Mutating an antibody against a dinitrogenase iron-molybdenum cofactor biosynthesis domain-containing protein

A binder at this site must cover exposed aromatic rings while satisfying the charged side chains and backbone groups between them, since burying a polar group without a partner costs energy. The target is a dinitrogenase iron-molybdenum cofactor biosynthesis domain-containing protein, and the binder is an antibody Fv. Every structure and binding outcome here comes from computation rather than experiment.

Target sequence: MRKKIAVPVDESGILDGHFGHCKYFALLDVEKTTIVNEERVTPPPHEPGVLPKWLAENGVTDVLAGGMGHKAIQIFTYNNVNVFVGAPQLSASELAQGFLNDTIEFSANYCDH

Starting antibody: VH: QVQLKQSDAELVKPGASVKISCKASGYTSSYYYMHWVKQKPEQGLDWIGYIIMSNGKTKYNEKFKDKVTLTADKSSSTASMHLNSLTSEDSAVYFCKRELNFIDYWGQGTTLTVSS VL: DILMTQSHKFMSTSVGDRVSITCKASQDIEDLVAWYQQKPGRSPKVLIYSAIFRHTGVPDRFTGSGSGTDFTLTISNVQSEDLTDYFCQQQKSAPLTFGVGTKLELK

This is the structural model for those sequences.
Amino acid sequence: MRKKIAVPVDESGILDGHFGHCKYFALLDVEKTTIVNEERVTPPPHEPGVLPKWLAENGVTDVLAGGMGHKAIQIFTYNNVNVFVGAPQLSASELAQGFLNDTIEFSANYCDH
Amino acid sequence: QVQLKQSDAELVKPGASVKISCKASGYTSSYYYMHWVKQKPEQGLDWIGYIIMSNGKTKYNEKFKDKVTLTADKSSSTASMHLNSLTSEDSAVYFCKRELNFIDYWGQGTTLTVSS
Amino acid sequence: DILMTQSHKFMSTSVGDRVSITCKASQDIEDLVAWYQQKPGRSPKVLIYSAIFRHTGVPDRFTGSGSGTDFTLTISNVQSEDLTDYFCQQQKSAPLTFGVGTKLELK
């Protein structure tokens, strides 16, 4: 099974919590559960709806992010791109490998009382 | 396209236990919530709880915590709800609901009838 | 527990009308409300999530509004297939409670 995972990252390659304003995306090509390539790309200028479409056009299948607005999630979902928010502050490769191995703990949607 | 298929209707006696299953298809990741909802004709919808398929973590409505156990088998993409010590108050339609980012898809429902 | 109140169990309307169904939360739930439609004998279907966002394939005559505690589902140009049940649900904190529902009927 082939995947392309996108992670918004800072200059050091660590998850950037600002999906819409990150300096870079790490794009990781996956075959089965093995990461076979990673590249850092500069996103286009920020405008509403631009990033989700751009990532979908680059063949992204999955996005791991700290946070993301609902409209962006809707555009990804329409384009059959899975979005996972609440990711921990790790490097893109650590996140992607943990995601593939089901070892990443994403933040819960719902408050505890 | 995500599709959920629930197990068939059940007719059981009071005091018995039952398992209702929900199989998700059209989705390749196990990182999602499977919620369960009870519906009685005159009492509306009750949220039972959820299980996170990837890690098996659960959250229960306190109303159901002693009645219900949620489990997940991610190799078959199947979530199950176990109800114990059945009474007539457990007669209802039970729905599974797959949710990611507050976007959800519902199973067809499983009718449980508890009859003496 | 957060109580979700739909003050009208039944509402009468005509095809072509505009109708608004209301839902009030017992405490601030931000925009974390969903609206469901349910036809007889069928499972609920999400129309609106996060107060205002339409689920894929939902006609644009369905709009959601509100924040905090007061929420509204508005159906413009009501169609005959819209004459059914509508539920709100808060999605801020467990237990994720539903309103009792509002049945939309032909006047």

Numbering runs sequentially along each chain. Antibody residues are marked heavy-chain or light-chain, and unmarked numbered residues belong to the target. The starting antibody is the first running best.

One variant puts phenylalanine in place of heavy-chain Ser29, asparagine in place of heavy-chain Phe102 and threonine in place of light-chain Tyr49. The serine, in CDR-H1, touches Phe84. The original phenylalanine, in CDR-H3, meets His70, Asn109 and Tyr110, and the framework tyrosine grazes His70 and Gln74. In simulations, this variant is predicted to bind far less favorably than the running best. The new ring adds Phe99 and Asp102, but the asparagine finds no lasting partner, and nearby hydrogen bonds to Asn109 vanish. Losing the CDR-H3 ring plausibly outweighs the gain.

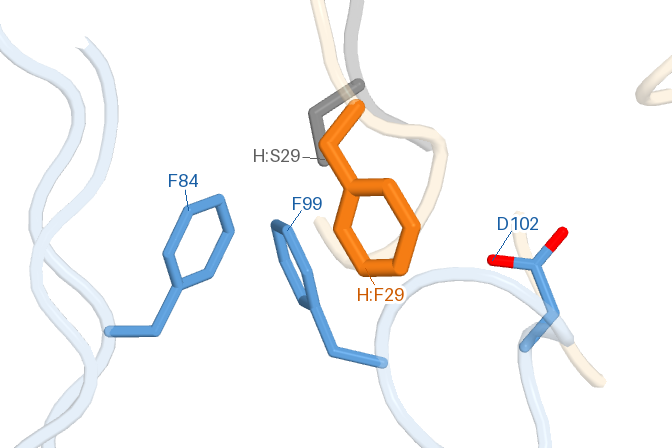
Phenylalanine (orange) in place of heavy-chain Ser29 (gray), with target Phe84, Phe99 and Asp102 (blue). Here and below, any dashes link polar atoms that lie close in one sampled model; the text follows the consensus of the predictions, so the two can differ.

Tyrosine goes in place of both light-chain Ser50, which hydrogen-bonds to His70 from CDR-L2, and light-chain Lys92, which pairs backbones with Cys111 from CDR-L3. Against the target, this variant is predicted to perform better than the running best. The first ring rests on His70 without the hydrogen bond, while the second keeps the backbone pairing and also covers Cys111. Heavy-chain His35 and light-chain Tyr49 gain hydrogen bonds to Tyr110 and Gln74. Added buried surface may help, though neither mutation can be credited alone. Both carry forward.

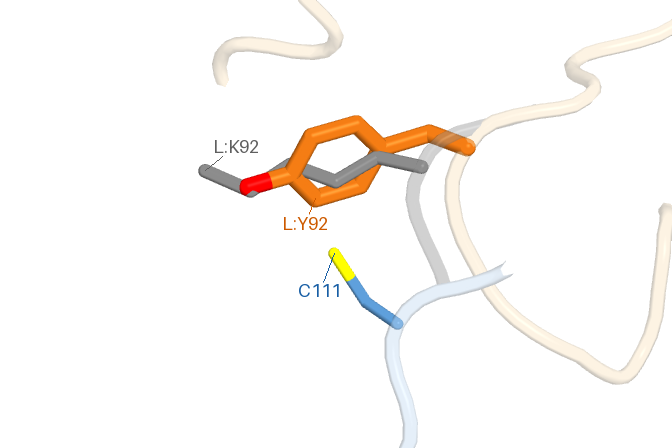
Tyrosine in place of light-chain Lys92, with target Cys111.

Next come lysine in place of heavy-chain Ser29, beside Phe84, and phenylalanine in place of light-chain Tyr49, which bonds to Gln74. With these mutations, the complex is expected to form far less readily. The lysine reaches Phe99, bonds to the Leu100 backbone and makes a salt bridge with Asp102. However, the phenylalanine lacks a hydroxyl for Gln74, and hydrogen bonds to Lys3, Asp102 and Tyr110 disappear elsewhere. The new contacts apparently cannot repay those losses.

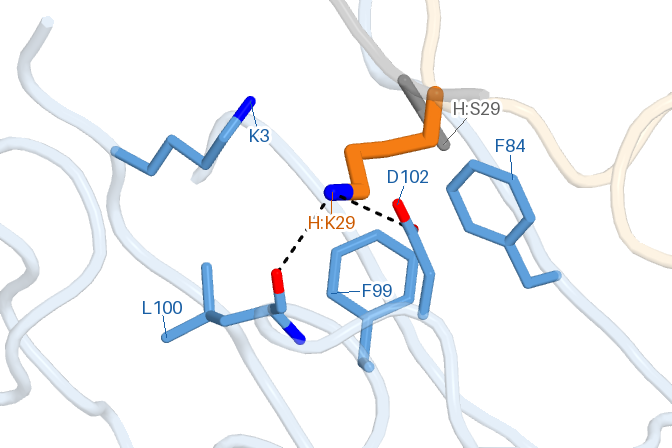
Lysine in place of heavy-chain Ser29, with target Lys3, Phe84, Phe99, Leu100 and Asp102.

Another variant has tyrosine in place of heavy-chain Phe102, threonine in place of light-chain Phe53 and isoleucine in place of light-chain Tyr92. Both phenylalanines touch His70, the light-chain one also meeting Lys71 and Gln74, while the original tyrosine covers Cys111. In the modelled complex, binding is less favorable than for the running best. Neither phenylalanine replacement reaches His70, the threonine retains only Gln74, and the isoleucine keeps just the backbone bond. Thinner packing is the likely cost.

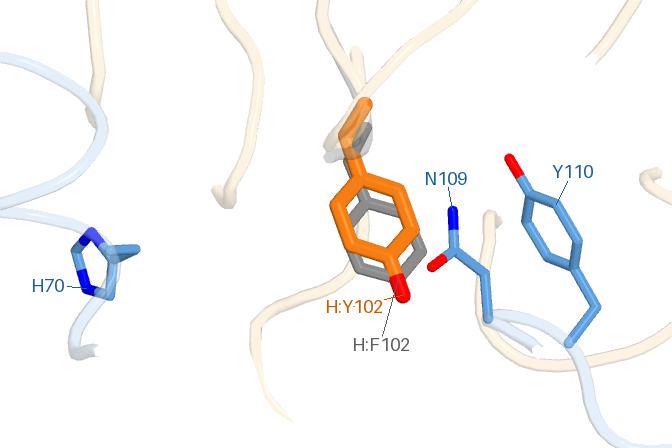
Tyrosine in place of heavy-chain Phe102, with target His70, Asn109 and Tyr110.

Glycine in place of heavy-chain Ser54, which lies against Asp102 from CDR-H2, accompanies alanine in place of light-chain Ser93, which brushes Cys111. The predicted performance is worse than that of the running best. The alanine settles against Cys111 and His113, while the glycine nearly loses Asp102. These contacts do not clearly explain the result, though glycine may loosen its loop.

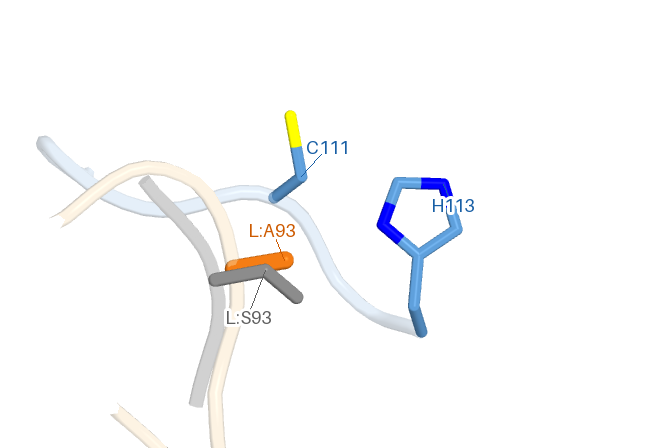
Alanine in place of light-chain Ser93, with target Cys111 and His113.

In CDR-H1, histidine goes in place of heavy-chain Tyr27, which touches Asn82, and threonine in place of heavy-chain Ser30, which bonds to Asp102. This complex is predicted to form about as readily, and the running best stays. Threonine's hydroxyl preserves the hydrogen bond, while the histidine loses Asn82, suggesting that this contact matters little.

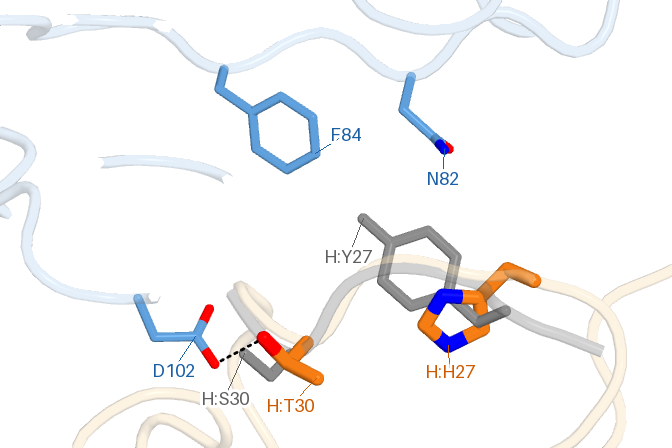
Threonine in place of heavy-chain Ser30 and histidine in place of heavy-chain Tyr27, with target Asn82, Phe84 and Asp102.

The same loop now takes tryptophan in place of heavy-chain Tyr27, aspartate in place of heavy-chain Tyr31 and histidine in place of heavy-chain Tyr33. The first tyrosine touches Asn82, the second covers Phe84 and Phe106, and the third engages Asn109 and Tyr110. Computed binding is far less favorable than for the running best. No reliable placement emerges, so new contacts cannot be read. Replacing two rings that cover target aromatics is a plausible cause.

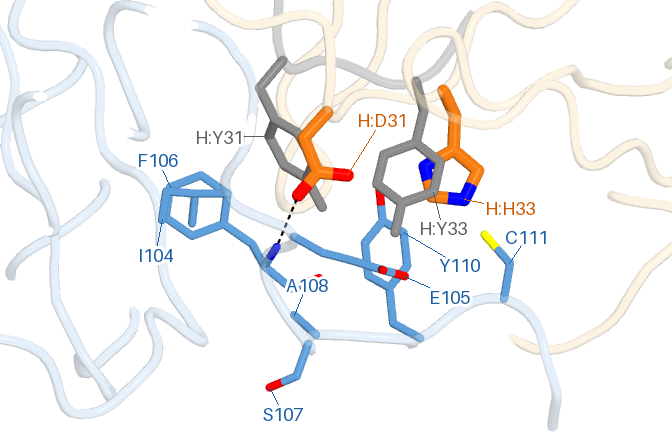
Aspartate in place of heavy-chain Tyr31 and histidine in place of heavy-chain Tyr33, with target Phe106, Tyr110 and neighbors.

Glycine in place of heavy-chain Lys59, the salt-bridge partner of Asp112, is paired with arginine in place of light-chain Tyr50, which rests on His70. Against the target, this variant is computed to perform far worse than the running best. The arginine touches and hydrogen-bonds to His70, but the salt bridge goes, along with bonds to Tyr110 and Gln74. Those losses probably dominate.

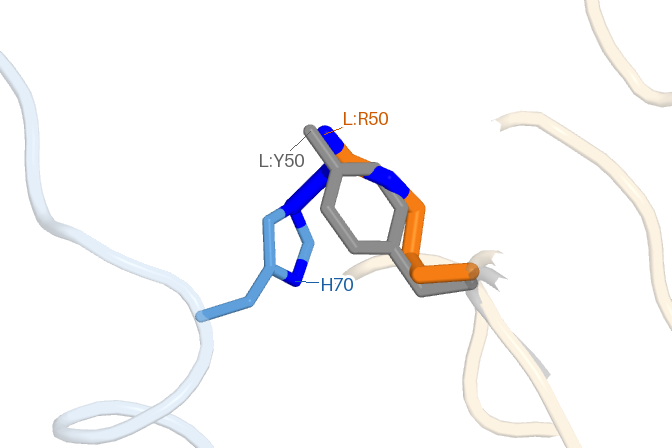
Arginine in place of light-chain Tyr50, with target His70.

Glutamate in place of heavy-chain Tyr31, which covers Phe84 and Phe106, comes with arginine in place of light-chain Tyr92, the partner of Cys111. The complex is then expected to form far less readily. The glutamate still reaches both rings but brings negative charge close to Asp102, and the arginine scarcely meets Cys111. Repulsion and the lost backbone pairing could both contribute.

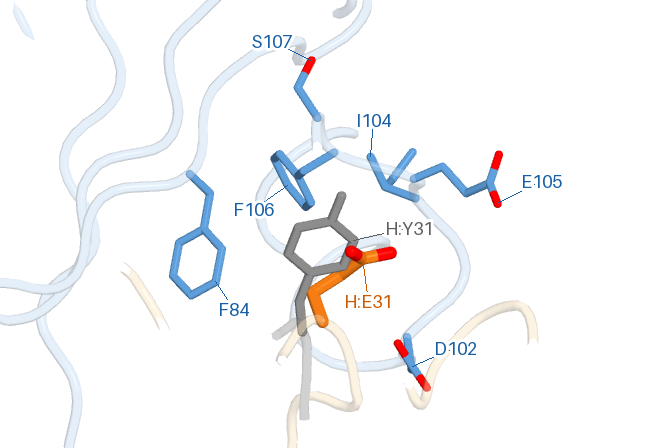
Glutamate in place of heavy-chain Tyr31, with target Phe84, Asp102, Phe106 and neighbors.

A further variant carries arginine in place of heavy-chain Ser54, tyrosine in place of heavy-chain Glu99 and histidine in place of light-chain Tyr50. The serine touches Asp102, the CDR-H3 glutamate bonds to Asn109 and Tyr110, and the original tyrosine meets His70. In simulations, this variant's predicted binding is far less favorable than that of the running best. Its placement is uncertain, perhaps because a bulky ring cannot reproduce the glutamate's hydrogen bonds.

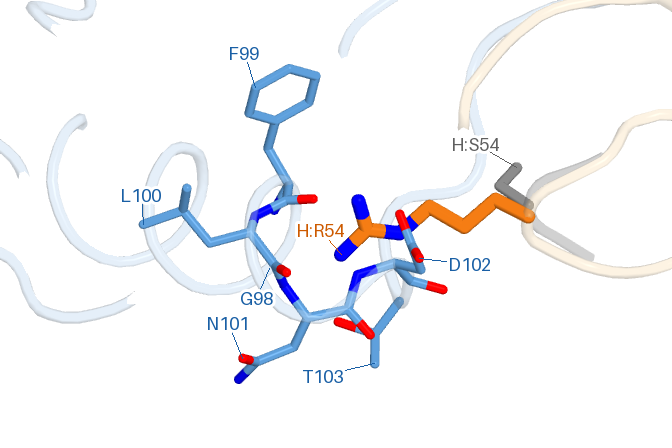
Arginine in place of heavy-chain Ser54, overlaid on the earlier design's pose, with target residues Gly98 through Thr103.

Alanine in place of heavy-chain Ser29 and isoleucine in place of heavy-chain Tyr31 change two neighbors of Phe84. Predicted performance is far worse than that of the running best. The isoleucine contacts Phe84, Phe99 and Phe106, but the alanine only skims Phe99, and the distant salt bridge to Asp112 and bond to Gln74 disappear. Hydrophobic contact alone may not seat this loop properly.

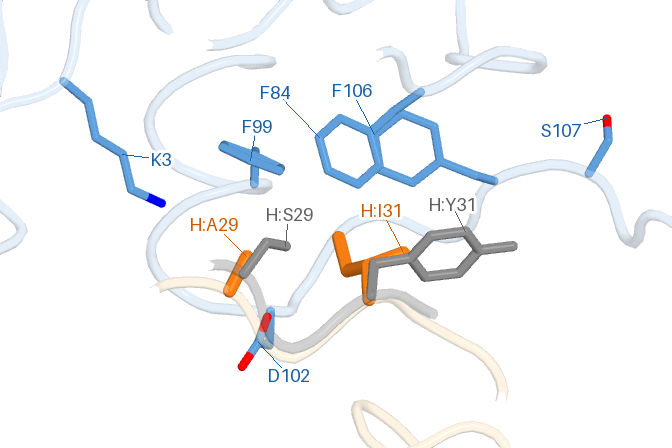
Isoleucine in place of heavy-chain Tyr31 and alanine in place of heavy-chain Ser29, with target Phe84, Phe99, Phe106 and neighbors.

Glycine in place of heavy-chain Ser54, beside Asp102, now joins tyrosine in place of heavy-chain Asn101 and lysine in place of light-chain Leu96. The asparagine touches Ile73 and bonds to the Val83 backbone, and the leucine lies against Tyr110. This complex is predicted to form far less readily. The model settles on no trustworthy arrangement. Crowding near Val83 or buried charge beside Tyr110 could be responsible.

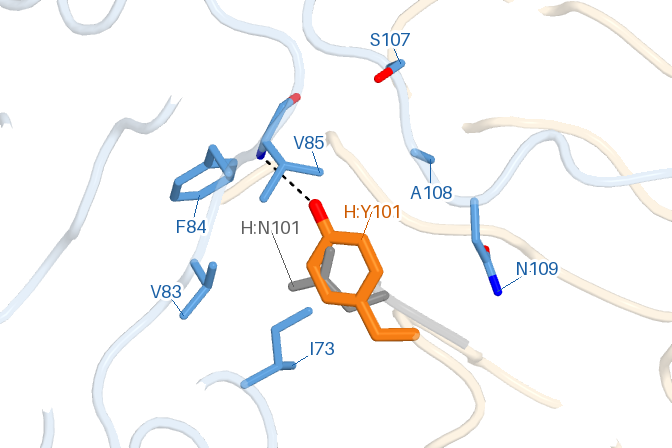
Tyrosine in place of heavy-chain Asn101, with target Ile73, Val83, Phe84 and neighbors.

Aspartate goes in place of light-chain Phe53, which spans His70, Lys71 and Gln74, and glutamate in place of light-chain Tyr92, over Cys111. Modelled binding is far less favorable than for the running best. The aspartate forms a salt bridge with Lys71 and the glutamate keeps the backbone bond, but both rings' packing is gone. An exposed ion pair, competing with water, is probably poor compensation.

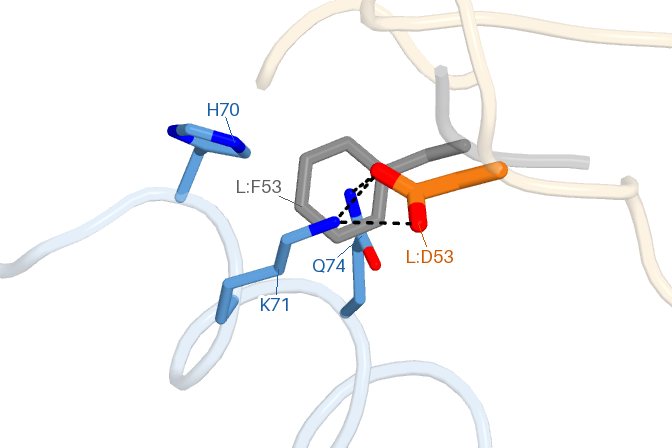
Aspartate in place of light-chain Phe53, with target His70, Lys71 and Gln74.

Another combination puts glycine in place of heavy-chain Ser30, tyrosine in place of heavy-chain Glu99 and phenylalanine in place of light-chain Tyr50. The serine bonds to Asp102, the glutamate to Asn109 and Tyr110, and the original tyrosine touches His70. This variant is predicted to perform far worse than the running best. Its position is unresolved, as with the other variant lacking this glutamate, which casts suspicion on the shared mutation without isolating it.

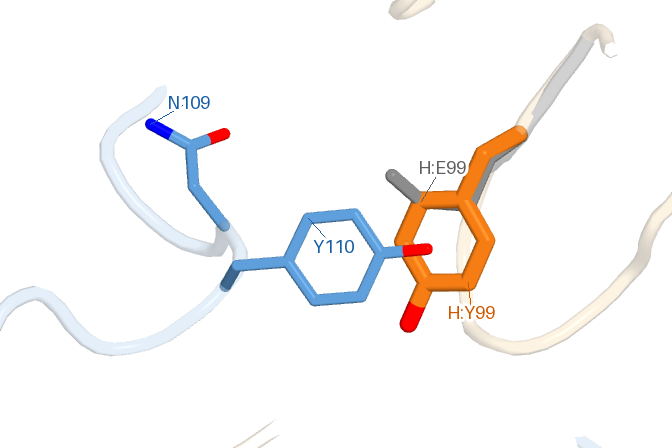
Tyrosine in place of heavy-chain Glu99, with target Asn109 and Tyr110.

Methionine in place of heavy-chain Phe102, which touches His70, Asn109 and Tyr110, accompanies arginine in place of light-chain Tyr50, also beside His70. The complex is expected to form less readily. The arginine again bonds to His70, but the methionine keeps only Tyr110, and heavy-chain Tyr33 releases Asn109. A flexible chain seems to fill this space less well than a ring.

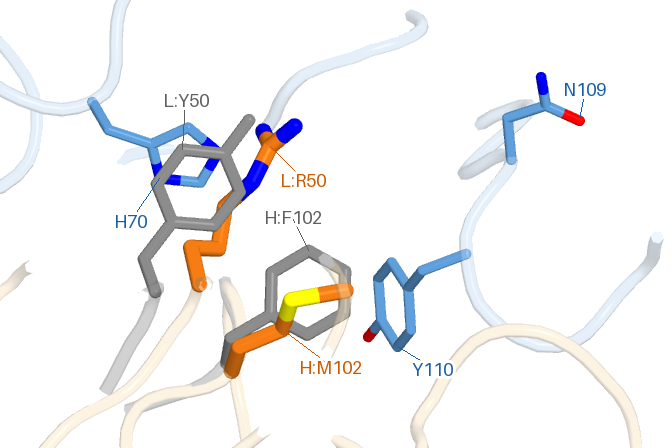
Methionine in place of heavy-chain Phe102 and arginine in place of light-chain Tyr50, with target His70, Asn109 and Tyr110.

Tyrosine in place of heavy-chain Ser29, beside Phe84, comes with serine in place of light-chain Tyr50, on His70, and glutamate in place of light-chain Ile52, which has no regular partner. In simulations, this variant is predicted to bind more favorably than the running best. The antibody repositions. The new tyrosine lies against Lys3, Phe99, Leu100 and Asp102, the restored serine bonds to Gln74, and the glutamate stays free. Heavy-chain Ser30 and heavy-chain Tyr31 gain hydrogen bonds, while heavy-chain His35 leaves Tyr110. A closer CDR-H1 fit may explain the gain, but phenylalanine and lysine also reach Phe99 in variants that fare poorly, so the combination gets the credit. All three mutations carry forward.

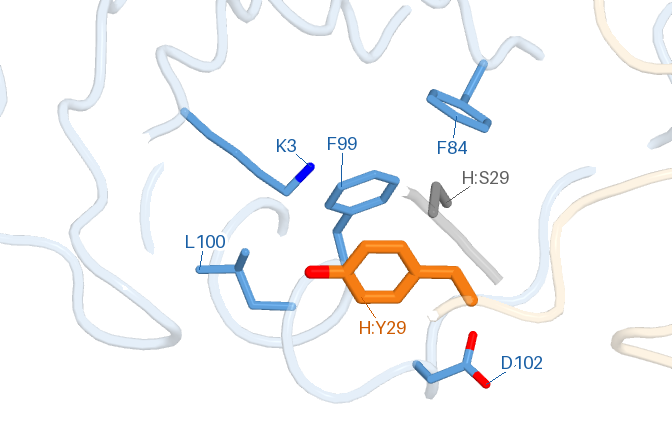
Tyrosine in place of heavy-chain Ser29, with target Lys3, Phe84, Phe99, Leu100 and Asp102.

Arginine goes in place of heavy-chain Ser30, which bonds to Asp102 through both backbone and side chain, and isoleucine in place of light-chain Tyr92, now against His113. Predicted performance is far worse than that of the running best. The arginine forms a salt bridge with Asp102, but heavy-chain Tyr31 loses its bonds to the Phe99 and Thr103 backbone, and the isoleucine loses His113. The long side chain may disturb a network that a small hydroxyl supports.

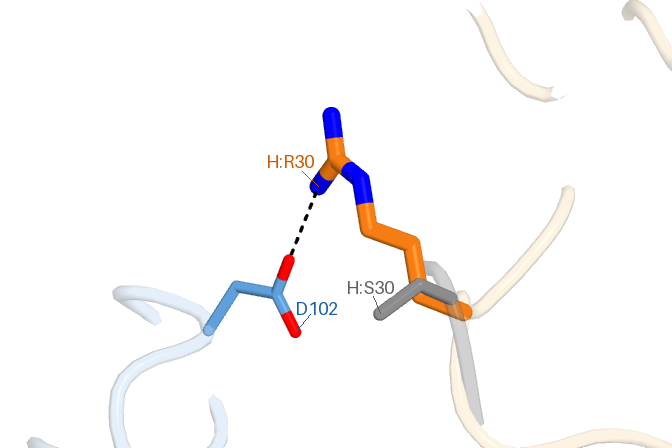
Arginine in place of heavy-chain Ser30, with target Asp102.

The overall best differs from the start by heavy-chain Tyr29, light-chain Glu52 and light-chain Tyr92. It is predicted to bind far better than the starting antibody, with a confidently modelled interface.

Final antibody: VH: QVQLKQSDAELVKPGASVKISCKASGYTYSYYYMHWVKQKPEQGLDWIGYIIMSNGKTKYNEKFKDKVTLTADKSSSTASMHLNSLTSEDSAVYFCKRELNFIDYWGQGTTLTVSS VL: DILMTQSHKFMSTSVGDRVSITCKASQDIEDLVAWYQQKPGRSPKVLIYSAEFRHTGVPDRFTGSGSGTDFTLTISNVQSEDLTDYFCQQQYSAPLTFGVGTKLELK

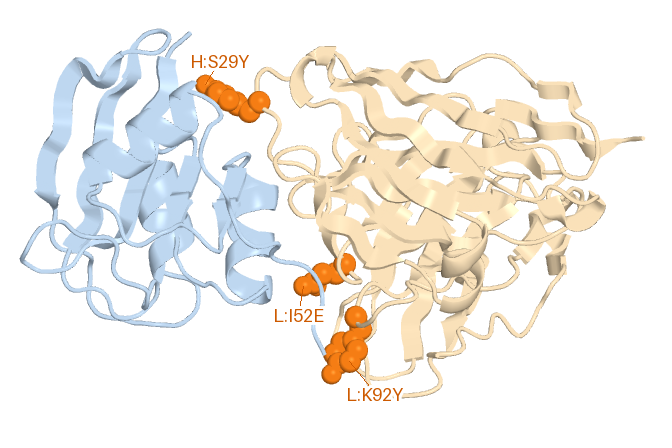
The final complex, with the target pale blue, the antibody pale orange and side chains that differ from the start as orange spheres.

The predictions favor aromatic cover supported by hydrogen bonds, although grouped mutations leave individual contributions uncertain. Around Phe84, Phe99 and Phe106, they favor heavy-chain Tyr29 and heavy-chain Tyr31, the latter also bonding to target backbone. Between them, the small hydroxyl of heavy-chain Ser30 suits Asp102. Heavy-chain Tyr33 engages Asn109 and Tyr110, heavy-chain Asn101 supplies a compact polar partner for the Val83 backbone, and heavy-chain Phe102 covers Ile73 and Gln74.

Along that same target helix, light-chain Asp31 pairs with Lys71, light-chain Ser50 bonds to Gln74, and light-chain Tyr49 and light-chain Phe53 offer rings to Thr77 and Tyr78, respectively. Light-chain Tyr92 covers His113, and every variant replacing it is predicted to fare worse. The predictions argue against negative charge near Asp102, bulky rings replacing the polar CDR-H3 residues, and giving up aromatic packing or established hydrogen bonds for a new salt bridge.